# Design review: a minibinder against a DUF4279 protein

The target was a DUF4279 domain-containing protein from a Planctomycetota bacterium, possibly just one domain of it.

Target sequence: MNPKAQITVSLCIAAPNSVDLATISLITGVEPTRIWRQSNAKIAATHPNLDYQEWTLEIERHPAADFDVAIMAILDLVWGSSDKLLRFCRSSNAVVSIHLSPHAGPDVIVFAIDDPITIKRLAFLESKLHFHLDRM

Starting minibinder, 77 residues: MKVLFPLENGKSIEVEFEEGVKTHPFYGLDEKGNPKYIFYIAKNDDKLKELEKKEKERFAKLSPELQKKVKELLKKN

Co-folded model of the target and the binder:
Amino acid sequence: MNPKAQITVSLCIAAPNSVDLATISLITGVEPTRIWRQSNAKIAATHPNLDYQEWTLEIERHPAADFDVAIMAILDLVWGSSDKLLRFCRSSNAVVSIHLSPHAGPDVIVFAIDDPITIKRLAFLESKLHFHLDRM
Amino acid sequence: MKVLFPLENGKSIEVEFEEGVKTHPFYGLDEKGNPKYIFYIAKNDDKLKELEKKEKERFAKLSPELQKKVKELLKKN
């Protein structure tokens, strides 16, 4: 087995366009890797489910280990402000998700979250998880 | 595709996969020998079918107590 496999992990916060995403950076003390927003007013007006914006912090891990490690690594970057972040997301109808993109991995990937701290933190933030297996 | 990954105490987290990805809920054993929930995630069915065969063989070798715990663990999903 090659221990040098990479994984990209992102912390994404999706929020209505009325929300000031800069507030997330102020709360966490972390600048996002990227910000996305729907800029087409016609699409926003006719398709409310596409009327949102997203604050994304992204890191890469070497080597790829357990997914617990990758998840904890991204959570550690914002955890000092986790209570304020949760309150902001609840009041702003924002949703937290963590995206996992393993690079050039094995044919089968085992997913589990074993670490009690990781479990508690995911539950606290009411986070979703997304896997992206595009890379061959 | 969306699945609910069970966490402790009845809570779950939503896990989403791209289309074409195949999953198979299964169990592992933690360092104390207790069952824990896992997924196998694969790009094709052949590897999952191979793993399903191996998991049936592994399950049959478990003690009756562990078999009961595994059944309870997987029953929630």

The site comprised two target strand segments, I109–F111 and K128–F131, and the helical residues I119, L122 and A123. Nearby target loops added the hydrophobic V108 and L133 and the acidic D66, D107 and D114.

All structures and outcomes were computed rather than measured, with each change in binding read from a structure prediction model's score for the interface. Each candidate was made from the running best, initially the starting design, and all replacements were in the binder.

## 1. Candidate E8I/F17W/E18R

E8I/F17W/E18R came out behind the starting design in the prediction. It removed two loop glutamates and enlarged the aromatic ring at position 17 in strand 2. Neither design could be placed reliably on the target, so no contacts explained the difference.

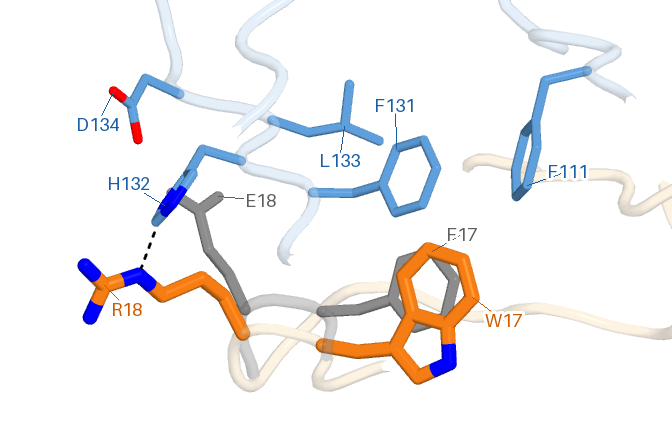
E18R and F17W are shown with target F111, F131 and L133, with old side chains gray, new ones orange and target residues blue. These views use one predicted model apiece and draw its polar contacts as dashes; only those that persist from model to model count as bonds in the text.

## 2. Candidate F17M/K47H

F17M/K47H was inferior by the score. A flexible methionine replaced the strand 2 ring, and a mostly neutral histidine replaced a lysine in helix 1. The binder's position remained uncertain.

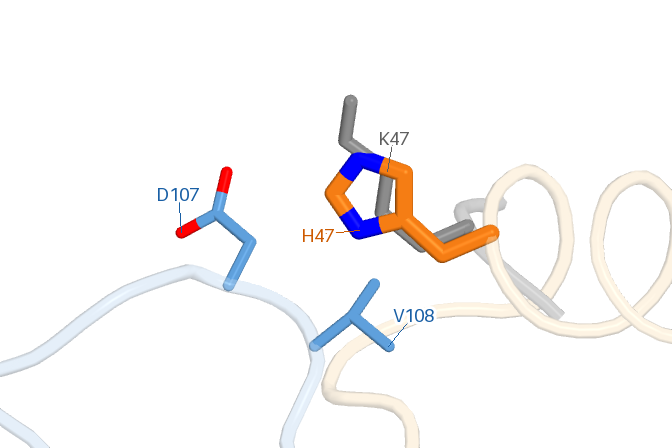
K47H is shown with target D107 and V108.

## 3. Candidate E18G/K36I/K47E

With E18G/K36I/K47E, the modelled interface deteriorated. Loop position 18 lost its side chain, strand 4 traded a lysine for isoleucine, and the charge at position 47 was reversed. No dependable binding arrangement emerged.

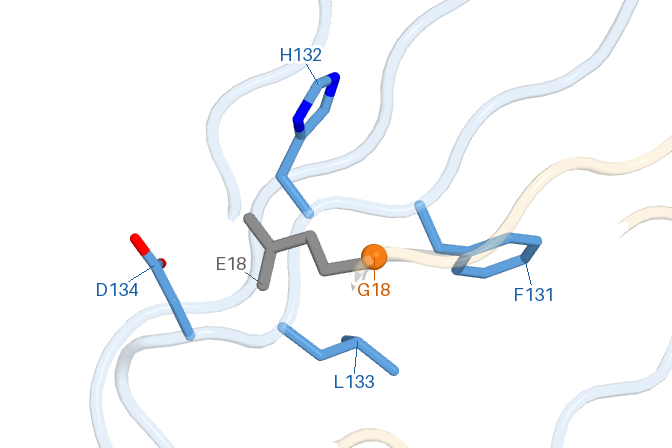
E18G appears with target residues F131 to D134.

## 4. Candidate V15K/E18H

V15K/E18H fell behind in the prediction. It put a charge at a hydrophobic position in strand 2 and histidine in the following loop. Without a credible complex, the cost could not be traced to either.

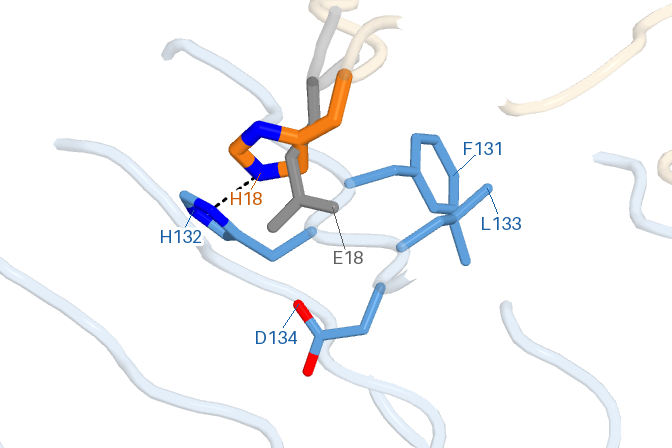
E18H is drawn with target F131, H132 and L133.

## 5. Candidate E16P/E18Y/Y40F

E16P/E18Y/Y40F proved inferior by the score. The loop gained a ring, strand 4 lost a hydroxyl, and strand 2 received a proline. Proline lacks the backbone NH used in strand pairing, a possible liability, although the placement was too uncertain to show this.

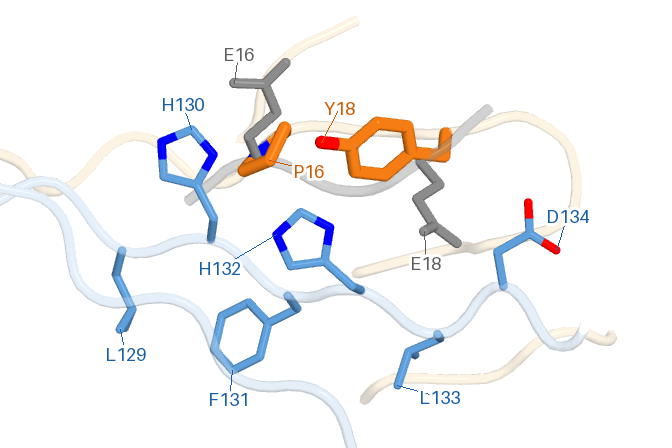
E18Y and E16P are shown with target residues L129 to D134.

## 6. Candidate L7D/E18V/A42N/K47R

After L7D/E18V/A42N/K47R, the modelled interface deteriorated. Strands 1 and 4 became more polar, loop position 18 became hydrophobic, and helix 1 kept its charge. The prediction still did not settle on a complex.

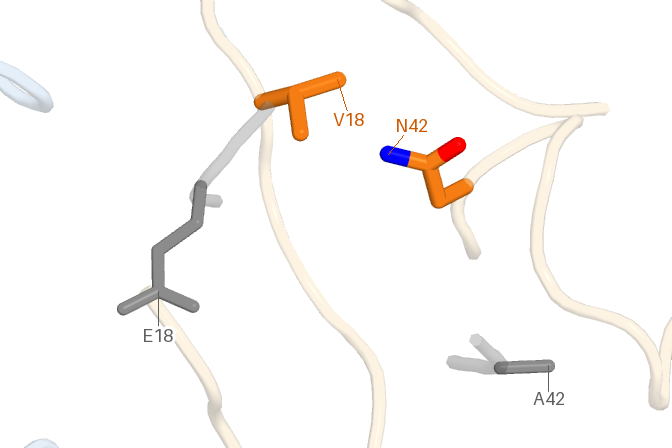
E18V and A42N are shown with the old binder laid onto the new pose and no target residue near enough to draw.

## 7. Candidate I41P/K47E

I41P/K47E came out behind in the prediction. Proline may have disturbed strand 4, but it arrived together with a charge reversal in helix 1, and there were no trustworthy contacts to compare.

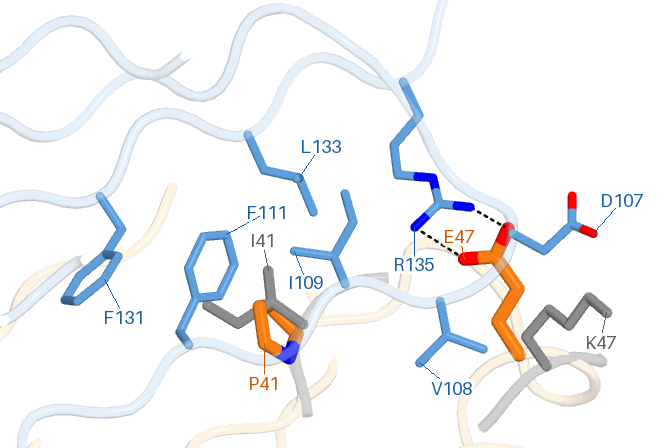
I41P and K47E appear with target D107, V108, I109 and F111.

## 8. Candidate F17Y/I41V/K47L

F17Y/I41V/K47L was inferior by the score. Conservative replacements in strands 2 and 4 accompanied a new hydrophobic side chain on helix 1, and the binder's placement stayed unresolved.

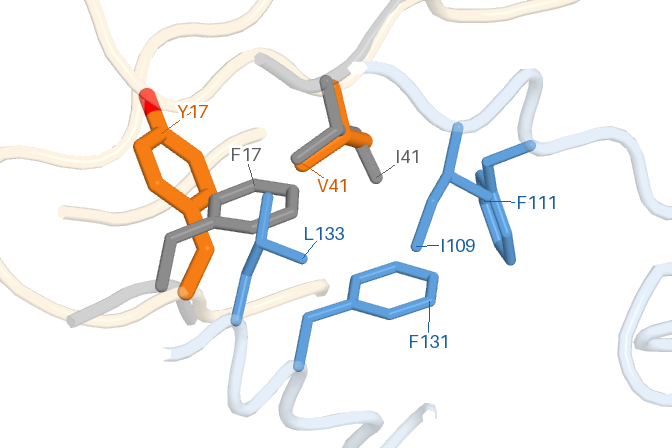
I41V and F17Y are drawn with target I109, F111, F131 and L133.

## 9. Candidate F5A/E16K/I41Q/L51I

With F5A/E16K/I41Q/L51I, the modelled interface deteriorated. Strands 1 and 4 lost hydrophobic bulk, a strand 2 charge was reversed, and helix 1 took a β-branched residue. No reliable complex resulted, and the starting design remained the running best.

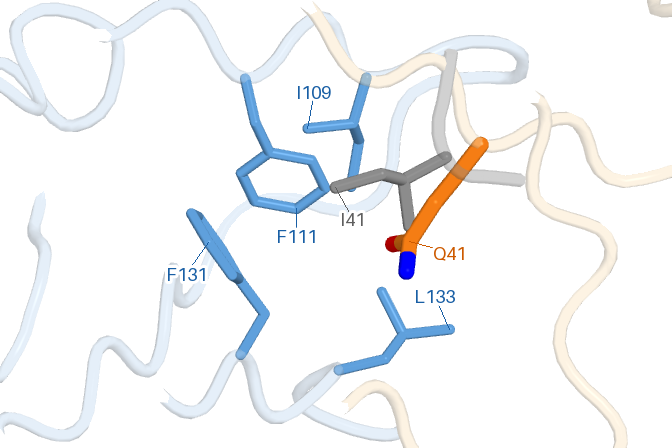
I41Q is shown with target I109, F111, F131 and L133.

## 10. Candidate F5I/E16Y/E18P/K47L

F5I/E16Y/E18P/K47L came out ahead in the prediction and became the running best. The binder now had a well-defined position. Y16 in strand 2 lay against target K128 and H130, while its backbone hydrogen-bonded to those of target L129 and F131, as in a shared β-sheet. Loop residue P18 grazed target F131 and L133, I5 in strand 1 brushed target I113 and I119, and L47 in helix 1 met target V108.

Tyrosine favors strands and offers a flat face to lysine and histidine, which plausibly helped. No replacement was isolated, however, and K47L had not been enough in candidate 8.

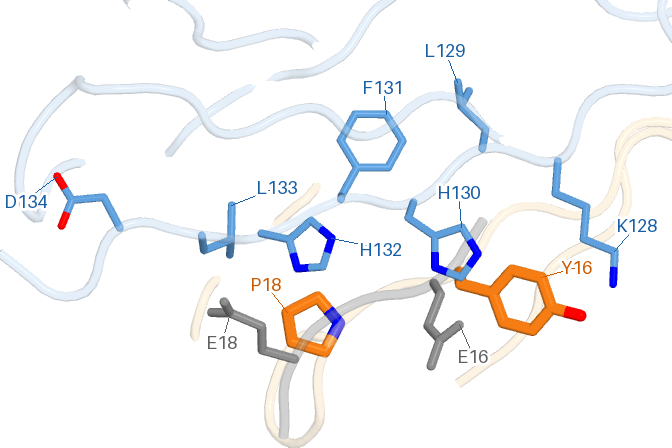
E16Y and E18P appear with target residues K128 to D134.

## 11. Candidate D30T/L51P/A60K

D30T/L51P/A60K was superior by the score, and all three replacements were carried forward. In strand 3, D30 had made no lasting contact, whereas T30 rested against target D114. Removing a negative charge may have eased the approach to that aspartate.

In helix 1, P51 only skimmed target V108, where L51 had packed, and position 60 stayed off the interface. Binder Y40 gained contact with target V108 as binder L47 lost it, and binder I41 left target L133. Proline usually strains a helix, so L51P may simply have been tolerated.

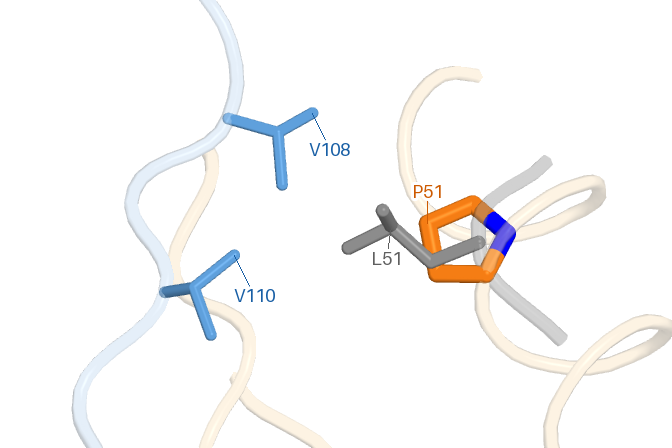
L51P is drawn with target V108 and V110.

## 12. Candidate V15R/P18M

With V15R/P18M, the modelled interface deteriorated sharply, and the pair was dropped. V15 in strand 2 had packed against target L129, and P18 in the loop had lightly touched target F131 and L133. Afterwards the binder could no longer be placed with confidence. A long, charged arginine probably suited the target leucine poorly, though losing proline's rigidity could also have contributed.

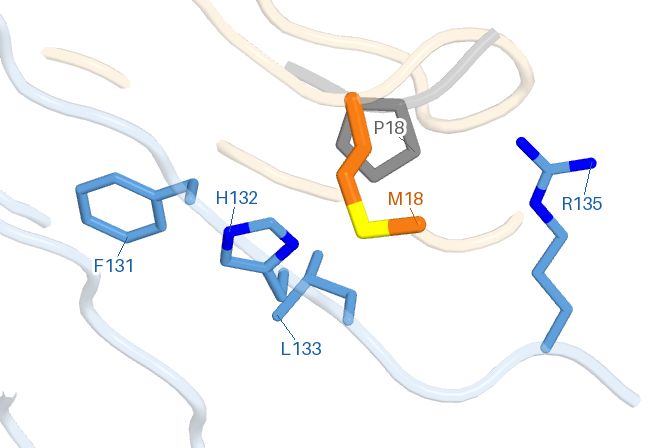
P18M is shown with target F131, H132, L133 and R135.

## 13. Candidate V3Y/K36A

V3Y/K36A improved the modelled interface and gave the new running best. Position 3 in strand 1 had no persistent target contact in either form. In strand 4, K36 had lain against target D114, while A36 just reached target A112 and I113.

Binder T30 now hydrogen-bonded to target D114, binder N34 packed against the same aspartate, and binder I13 gained contact with target L129. Trimming the lysine may have made room for shorter polar groups, although an indirect effect of Y3 remained possible.

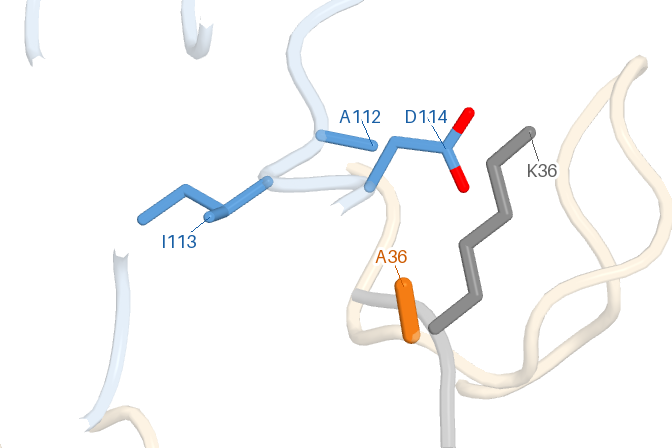
K36A appears with target A112, I113 and D114.

## 14. Candidate V21L/T30L/A36Y/Y37F

V21L/T30L/A36Y/Y37F came out behind in the prediction and was not kept. Loop residue L21 preserved the valine's contact with target L133. In strand 4, Y36 leaned on target D114. F37 packed against target F111, I113 and L129 and formed a backbone hydrogen bond to that isoleucine, whereas Y37 had made only glancing contacts.

In strand 3, however, L30 lost threonine's hydrogen bond and scarcely reached target D114. The binder shifted: its I13 left target I119 and L122, its N34 left target D114, and its K11 approached the like-charged target R90. These costs seemingly outweighed the added packing.

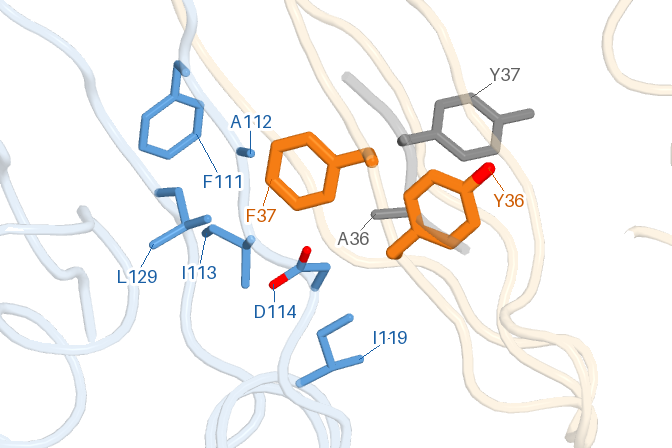
Y37F and A36Y are drawn with target F111, I113, D114 and L129.

## 15. Candidate E14M/P18F/F39H/L47Y

E14M/P18F/F39H/L47Y was far inferior by the score, leaving the running best unchanged. E14 in strand 2 had formed a salt bridge with target K128 and a backbone hydrogen bond with target L129. F39 in strand 4 had engaged target F111 through both packing and backbone bonding. P18 had rested on target F131 and L133, and L47 on target D107.

The candidate had no reliable placement. Losing the salt bridge or making position 39 more polar could have been responsible, as could the bulkier rings at 18 and 47.

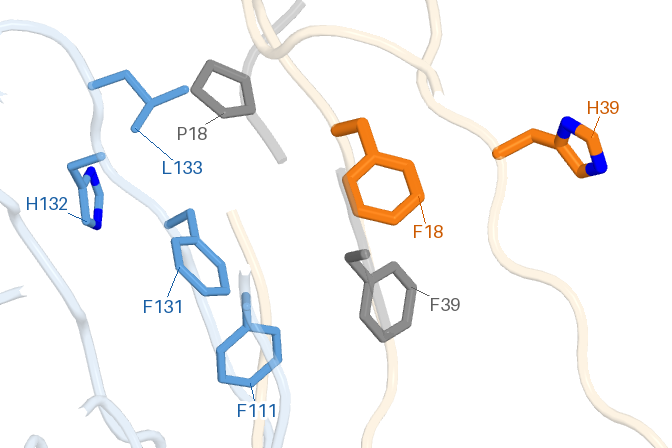
F39H and P18F are laid onto the earlier design's pose, with target F111, F131 and L133.

## 16. Candidate T23V/K43R/K54I

T23V/K43R/K54I finished about level in the prediction and was not adopted. Loop residue K43 had touched target M136, whereas R43 hydrogen-bonded to the backbone of target L133. Positions 23 in strand 3 and 54 in helix 1 made no consistent target contact before or after. Binder L48 picked up target V108 while binder V15 lost target F131, so gains and losses may have cancelled.

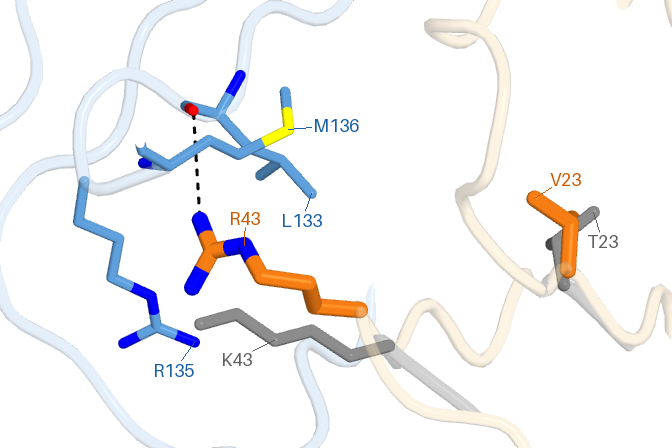
K43R and T23V are shown with target L133, R135 and M136.

## 17. Candidate T23V/D45A

With T23V/D45A, the modelled interface improved, and both replacements were kept. Neither position held a steady target contact before or after, and binder I41 lost its packing against target F131, so the contacts did not explain the gain. Valine might have stabilized strand 3 and alanine helix 1, although T23V had also been part of the level result in candidate 16.

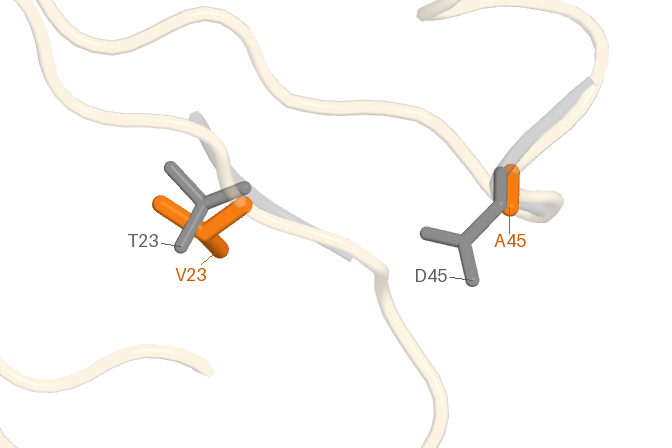
T23V and D45A appear with no target residue close enough to draw.

## The final design and what the target wants

Candidate 17 was the overall best, far superior to the start by the score and with a confidently predicted interface. It carried V3Y/F5I/E16Y/E18P/T23V/D30T/K36A/D45A/K47L/L51P/A60K.

Final sequence: MKYLIPLENGKSIEVYFPEGVKVHPFYGLTEKGNPAYIFYIAKNADLLKEPEKKEKERFKKLSPELQKKVKELLKKN

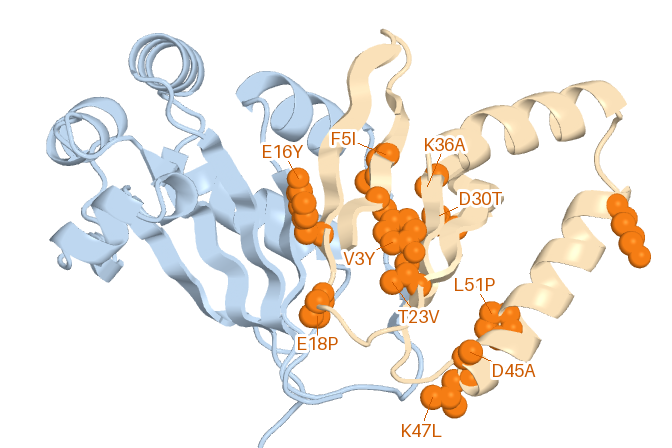
The whole final complex is shown with the target pale blue, the binder pale orange and side chains that differ from the start as orange spheres.

The predictions favored a binder that paired with both target strands. Binder strand 2 bonded through the backbones of E14 and Y16 to target L129 and F131. Its side chains alternated in character: hydrophobic I13, V15 and F17 covered target I119, L122, L129 and F131, while an acid at 14 and an aromatic ring at 16 met target K128, the ring also reaching target H130. Binder strand 4 paired through F39 and I41 with target F111 and I109, and placed Y40 over target V108 and V110.

Around these strands, the favored design used compact nonpolar residues, P18 and V21, against target L133, and L47 against target D107. Its short polar T30 and N34 hydrogen-bonded to target D114, and its K32 formed a salt bridge with target D66.

The predictions most strongly disfavored candidates that put a charge at binder position 15 or gave up E14 and F39, both of which also lost P18. They also went against a candidate that placed leucine and tyrosine beside target D114. Because the replacements came in groups, these cautions are inferences, but they point toward preserving the strand pairing, keeping the hydrophobic face uncharged and offering target D114 small hydrogen-bond donors.